Binding an Asgard cupin type-2 domain-containing protein with a minibinder

The binder covers a largely hydrophobic face of β-strands, bordered by a short helix and loops, on a cupin type-2 domain-containing protein from the Asgard group. It is 66 residues long and meets this surface with its first and third helices. All structures and binding outcomes here are computed, and none is measured.

Target sequence: MIEKKNTNELLGELKESQDGTLVVELAQNASYSIAYGTLEPKQGNKRHRLSSSETYFFLEGEGILIFDDQKIPVQKNMLVTVPENCSQKLVNTSEKKLTFLMIVSPPYNVSQEWIEED

Starting binder sequence: QEEEEEELTEEEEEAAADFIAVAEFLLEQEGKKLKKEDVEYIKREVKKGPSPERMILTTAEVVEKN

Computed backbone of the complex, before any changes:
Amino acid sequence: MIEKKNTNELLGELKESQDGTLVVELAQNASYSIAYGTLEPKQGNKRHRLSSSETYFFLEGEGILIFDDQKIPVQKNMLVTVPENCSQKLVNTSEKKLTFLMIVSPPYNVSQEWIEED
Amino acid sequence: QEEEEEELTEEEEEAAADFIAVAEFLLEQEGKKLKKEDVEYIKREVKKGPSPERMILTTAEVVEKN
């Protein structure tokens, strides 16, 4: 049951992650993992950091990606990489869902994520 | 001038399958299907180098064209 699943099954597996983002992993290999995520209108996730780097590619919506001292407006077709061990937070500033892909290198591991917001 | 094509290695086939799965996921949300030509395109792009950032951009272009 850990084999590849069809897309309808993957949509049914969106679950709230530790940082509050709804996420489902689409693929993983030895070098990286790829996930799909969404934030509801006007919602943000919790501030967190990963030991891996995390590259966002935005599919729909608008938001602000905060990492280090930067606030970066994000929208469809933008690709932004958050370096390893960098504190980050993503906020959906729009009236629509903010949807995006995430490439996590090395592959995502929940034990290597730290939530920094109560 | 015809391009020479080499067969994908097992690692390259795995990477291609991953990005094909991403493309299929995104297209299905729009009620669309990935075309055979686009599958072959993704495979050729993986062969040029397996950068996941480049391949996500490639995948997004395929989805946008459909």

Each trial changes the running best, initially the starting binder, and is compared with it. Changes always name binder residues.

Trial 1. Would the I56Y variant outcompete the running best for the target? No, it is predicted to lose by a wide margin. In helix 3, I56 packs against target F57, L101 and I103. Tyrosine keeps these contacts, reaches target T55 and L79, and hydrogen-bonds to the target backbone, but binder P52 and L57 lose packing. The larger ring probably crowds its neighbours off the sheet.

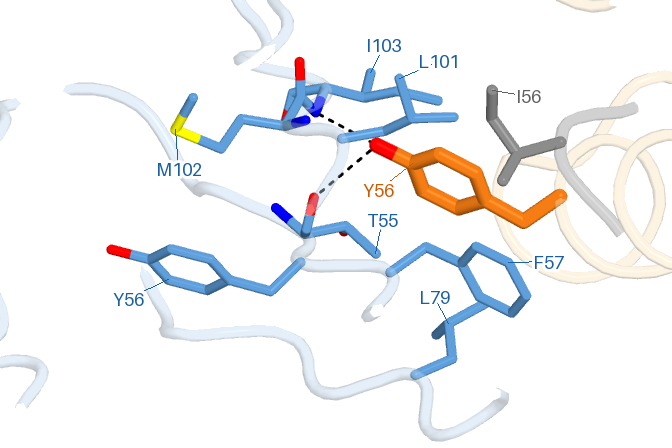
I56Y beside target T55, F57, L101 and I103, with the old side chain gray, the new one orange and target residues blue. In every panel, a dashed line is a polar contact in that particular model; a bond that most other predictions lack is treated as absent in the text.

Trial 2. How does F25V affect binding to the target? Predicted binding suffers badly. From helix 1, F25 spans target T7, L10, L11, L26 and Y36. Valine reaches only L10, and binder E28 also loses its hold on target T7. This broad patch seems to need a large hydrophobic side chain.

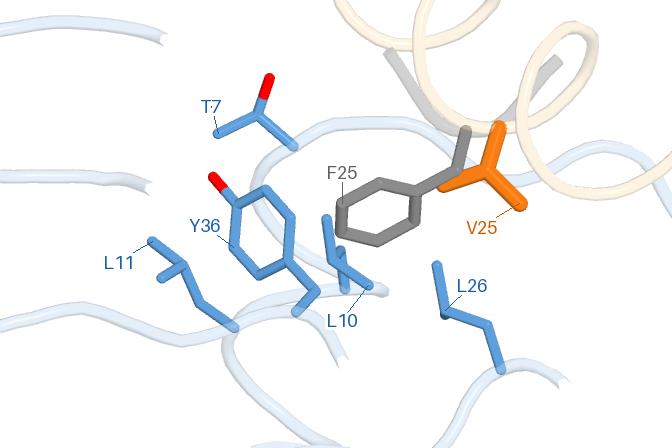
F25V with target T7, L10, L11, L26 and Y36.

Trial 3. Is E24L+E64Q a tighter or a looser binder than the running best? Neither; predicted affinity is about the same. Position 24 in helix 1 only grazes target T7, before and after. In helix 3, E64 trades its salt bridge with target K76 for a glutamine hydrogen bond to target N77, suggesting that the charge pair is replaceable.

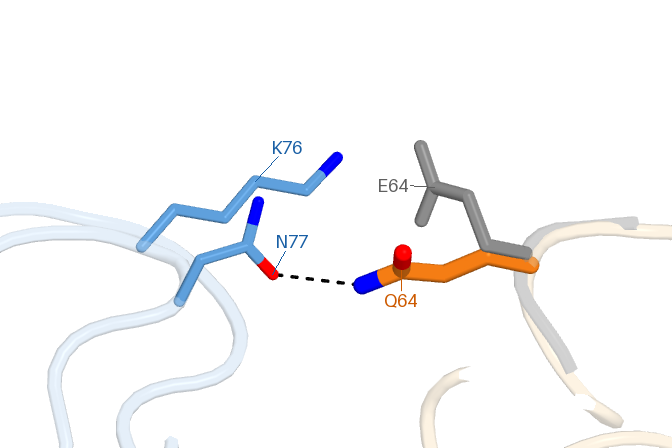
E64Q with target K76 and N77.

Trial 4. Is L26N+E53H worth synthesizing for tighter binding? No, it is expected to bind far worse. Binder L26 in helix 1 normally packs on target L59, and binder E53 in helix 3 on target T55 and L79. The variant has no reliable modelled placement, so its contacts are unknown. Polar asparagine may suit a leucine partner poorly, but either change could be responsible.

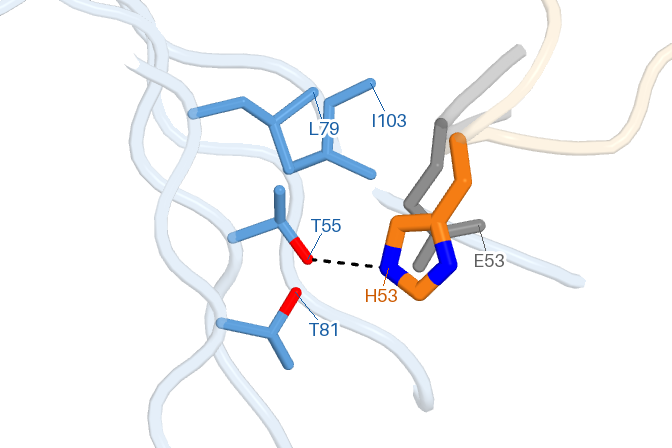
E53H near target T55 and L79.

Trial 5. Does D18S leave the binder better or worse at binding the target? Better, by prediction, and it becomes the running best. In helix 1, D18 packs on target A27 and hydrogen-bonds to target N29. Serine keeps only the hydrogen bond, while binder E14 gains packing on N29 and a hydrogen bond to the backbone of target A30. A smaller, uncharged side chain may settle more easily against this edge.

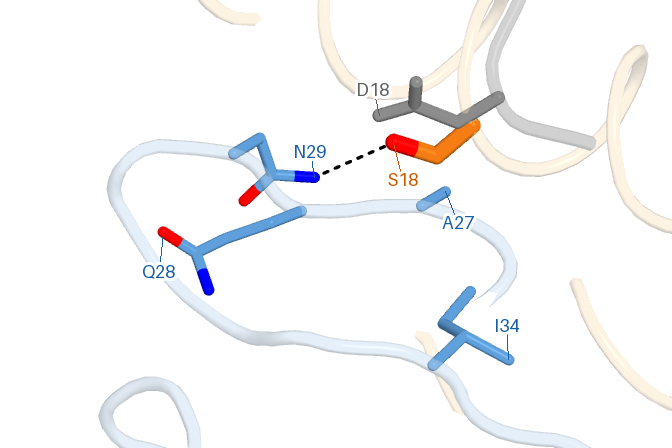
D18S with target A27 and N29.

Trial 6. Would V22M+E28Y beat the running best in competition for the target? No, the model puts it far behind. Both changes lie in helix 1. V22 contacts target L26, I34 and L101, of which methionine keeps only L101. Y28 still packs on target T7 and now touches N8, which takes over the hydrogen bond. Binder E14 loses its bond to target A30. Poorer packing at 22 is a plausible cause, though the pair does not isolate it.

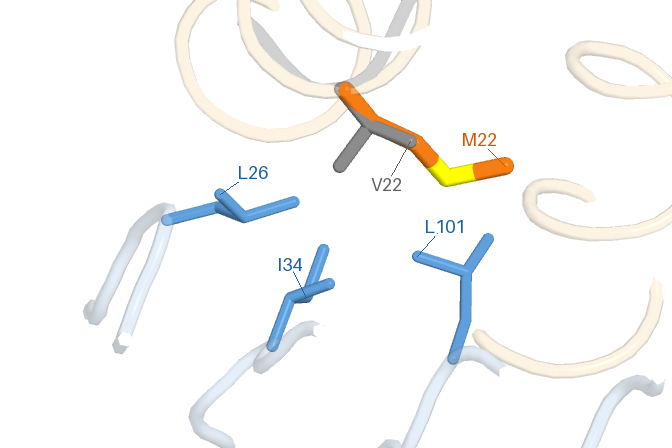
V22M with target L26, I34 and L101.

Trial 7. What is the effect of V22F on binding? It is predicted to be strongly unfavourable. Valine fits among target L26, I34 and L101, whereas the phenylalanine variant cannot be placed with confidence. The space probably suits a compact side chain, which would also fit methionine's lost contacts.

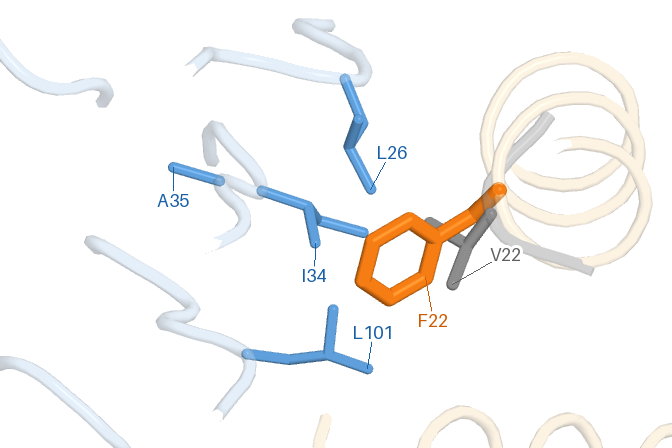
V22F laid onto the earlier design's pose, with target L26, I34 and L101.

Trial 8. Relative to the running best, does S18Y+L26I bind more tightly or more loosely? Much more loosely, the prediction says. Binder S18 hydrogen-bonds to target N29 and binder L26 packs on target L59, but the variant's position on the target is uncertain. Tyrosine may be too bulky, or isoleucine the wrong shape; the two cannot be separated.

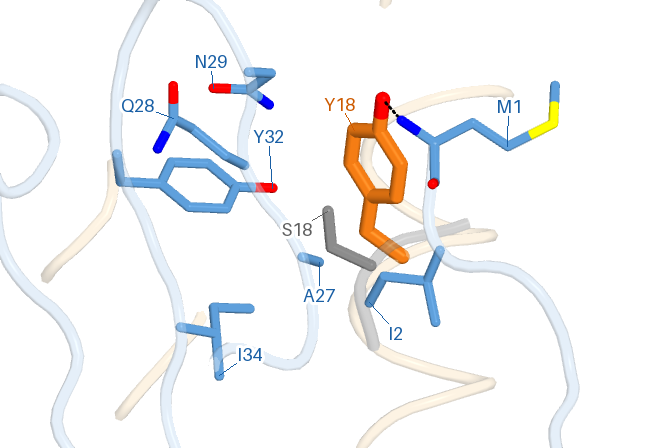
S18Y near target A27, N29 and Y32.

Trial 9. If the goal is tighter binding, is A60I worth making? Probably not; predicted binding looks unchanged. This helix 3 position packs on target F57 as either alanine or isoleucine, while binder I56 loses contact with target L101. The extra bulk seems to fit without finding a new partner.

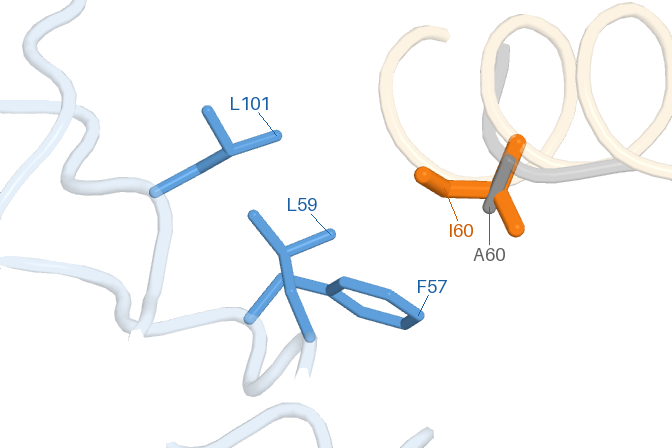
A60I with target F57, L59 and L101.

Trial 10. Does A17D bind better or worse than the running best? Neither; the two are predicted to be about equal. Although next to S18 in helix 1, position 17 makes no lasting target contact in either form, which probably explains why the added charge matters little.

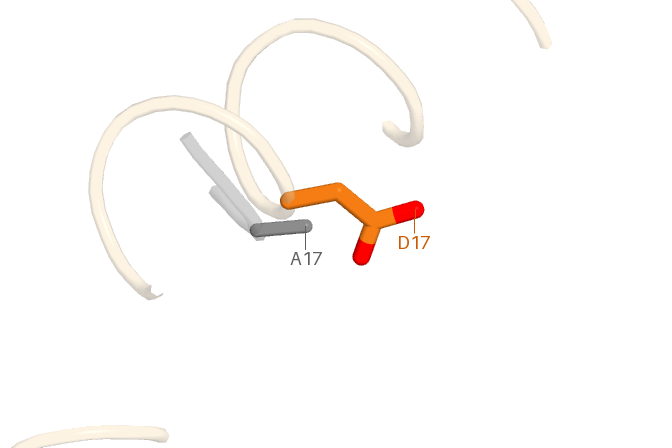
A17D, with no target residue close enough to draw.

Trial 11. Would E28D+Q29L outcompete the running best? Plausibly not; they look evenly matched in the model. Aspartate keeps glutamate's hydrogen bond and packing with target T7. Next along helix 1, Q29 only brushes target L11 and Y36, whereas leucine packs on both and on T7. Binder L26 also reaches target L101, yet the added hydrophobic contact brings no evident benefit.

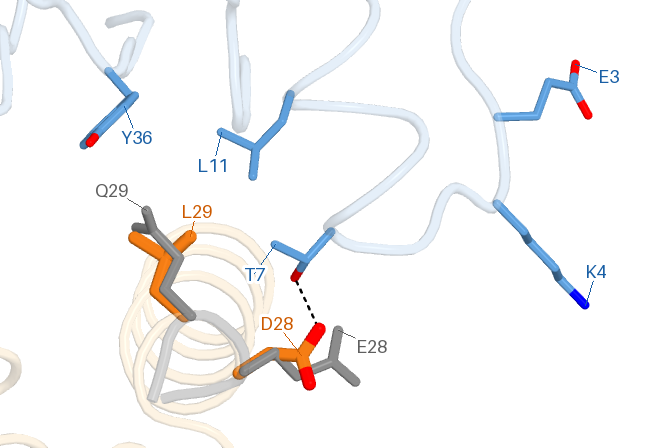
E28D+Q29L with target T7, L11 and Y36.

Trial 12. How would you characterise the effect of E2D+E28D? Neutral: predicted binding is essentially unaltered. Position 2, in a loop, has no steady contact with the target in either form. D28 retains the T7 contacts and adds a hydrogen bond to that target residue's backbone, while binder E24 gains a salt bridge with target K4. Such peripheral polar links may be worth little because water competes for them.

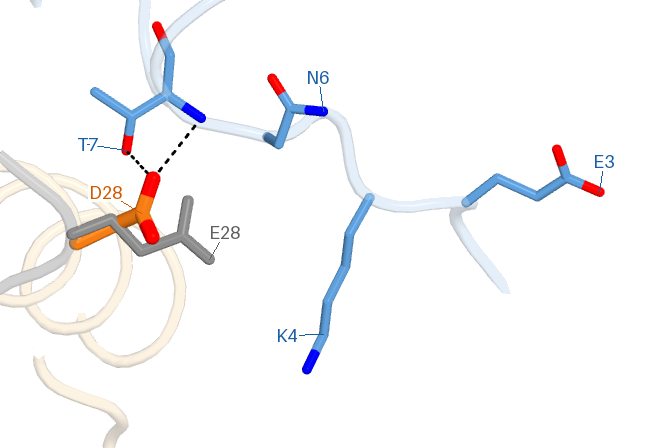
E28D with target K4 and T7.

Trial 13. Is E28G+E53Q a tighter or a looser binder? It is predicted to be tighter, and becomes the running best, with D18S retained. Glycine gives up the hydrogen bond and nearly all contact with target T7. E53 packs only on target L79 in the preceding design; glutamine keeps this and both packs on and hydrogen-bonds to target T55. A neutral amide may suit the edge of a hydrophobic sheet better than an acid, but neither change is tested alone.

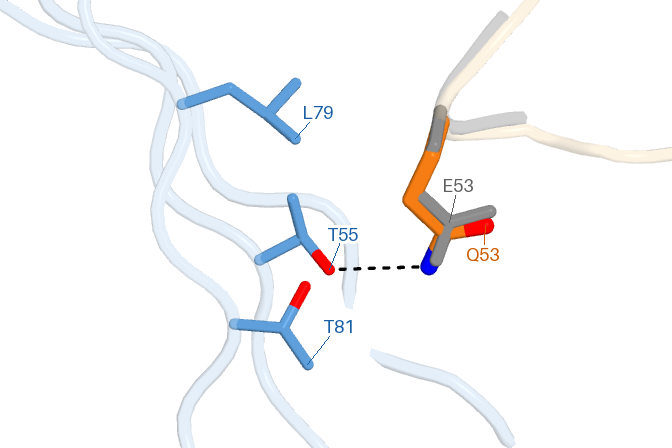
E53Q with target T55 and L79.

Trial 14. Is I56L+T59V worth synthesizing to gain affinity? Probably not, as computed binding stays level. Leucine keeps isoleucine's packing on target L101 and I103 but loses F57. Position 59, also in helix 3, makes no sustained target contact before or after. Unlike tyrosine, a similarly sized aliphatic residue appears acceptable at 56.

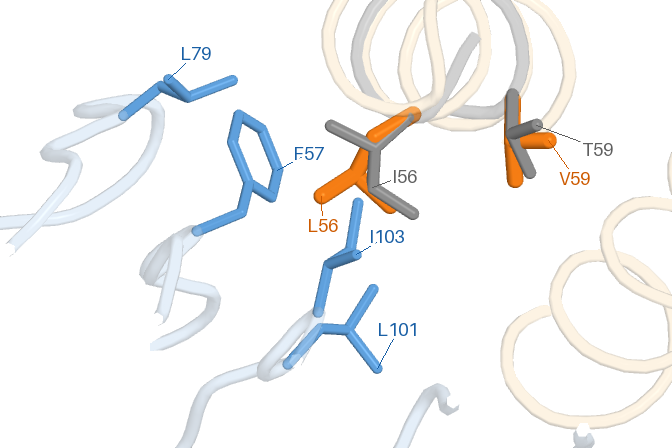
I56L+T59V with target F57, L101 and I103.

Trial 15. Does V39A+I56L leave binding better or worse? Neither, according to the prediction. Position 39 in helix 2 is outside the interface in both forms. This time leucine keeps all of isoleucine's partners, target F57, L101 and I103, and binder F19 also reaches I103. The two isomers seem to do much the same job.

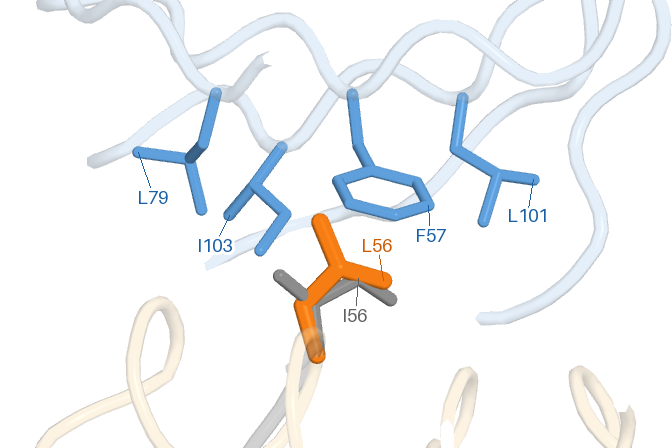
I56L with target F57, L101 and I103.

Trial 16. Would Q29L+V39A win the target from the running best? Plausibly not; the prediction is a near tie. Leucine turns glutamine's glancing contacts with target T7 and L11 into packing, while position 39 stays out of contact. Target L101 gains binder L26 as a partner but loses binder V22, so the packing may be more rearranged than strengthened.

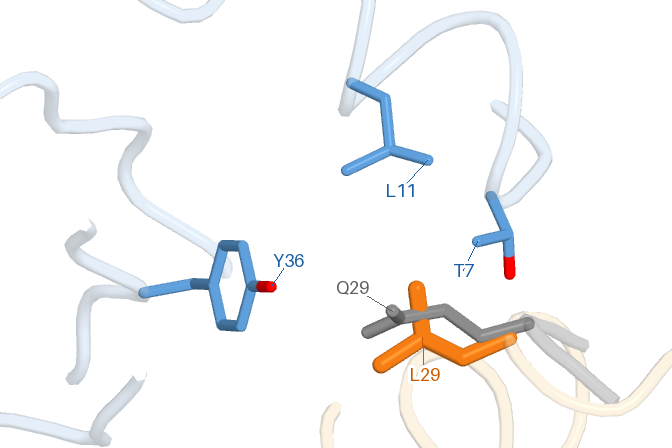
Q29L with target T7, L11 and Y36.

Trial 17. What does E24L do to binding? Modelled binding suffers greatly. E24 barely reaches target T7, leucine makes no steady contact, and binder S18 loses its hydrogen bond to target N29. The contacts hardly explain so large a drop. The same change appeared in the neutral pair of trial 3, so its effect may depend on the surrounding sequence.

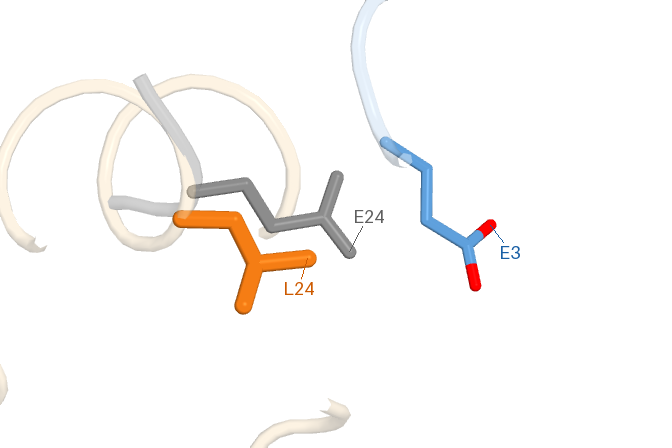
E24L near target E3.

Trial 18. Is E30K+I56L tighter or looser than the running best? Neither; expected affinity roughly matches. Position 30 in helix 1 has no persistent target contact with either charge, and leucine again reproduces isoleucine's packing on target F57, L101 and I103.

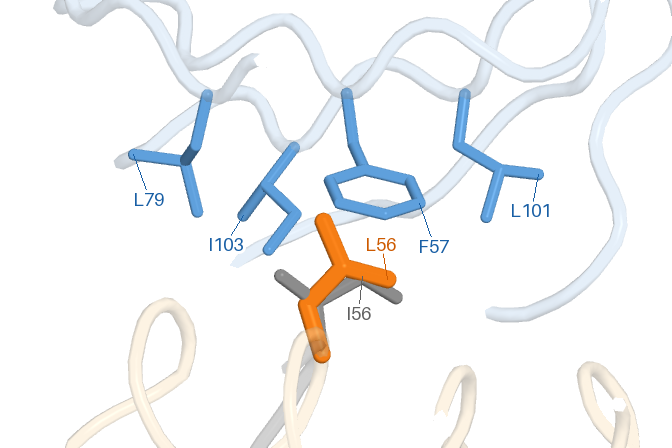
I56L against target F57, L101 and I103.

The best design overall comes from trial 13 and carries D18S+E28G+E53Q. It is predicted to bind better than the starting binder, with a confidently modelled interface.

Final binder sequence: QEEEEEELTEEEEEAAASFIAVAEFLLGQEGKKLKKEDVEYIKREVKKGPSPQRMILTTAEVVEKN

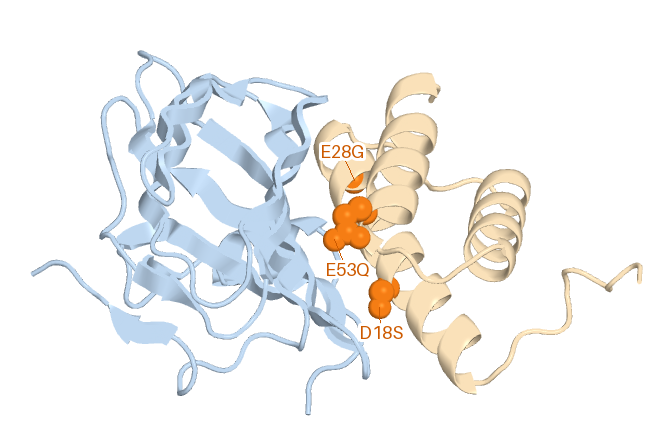
The final complex, with the target pale blue, the binder pale orange and side chains that differ from the start as orange spheres.

For this target, the predictions favour a closely fitted hydrophobic centre. Binder position 25 needs a large side chain such as phenylalanine to cover target T7, L10, L11, L26 and Y36. Position 22 suits compact valine against target L26, I34 and L101, and position 56 suits isoleucine or leucine against target F57, L101 and I103. Binder L26, on target L59, is best retained, although its replacements appear only in pairs. Binder F19, P52 and L57 supply further packing but are never varied, and position 60 accepts alanine or isoleucine.

At the edges, the predictions favour neutral hydrogen-bonding side chains: serine at 18 for target N29, and glutamine at 53 for target T55, the latter in company with glycine at 28. Extra hydrophobic contact at 29 and extra peripheral polar bonds bring no predicted gain. They argue against aromatic rings at 22 or 56, valine at 25 and, in the final sequence, leucine at 24.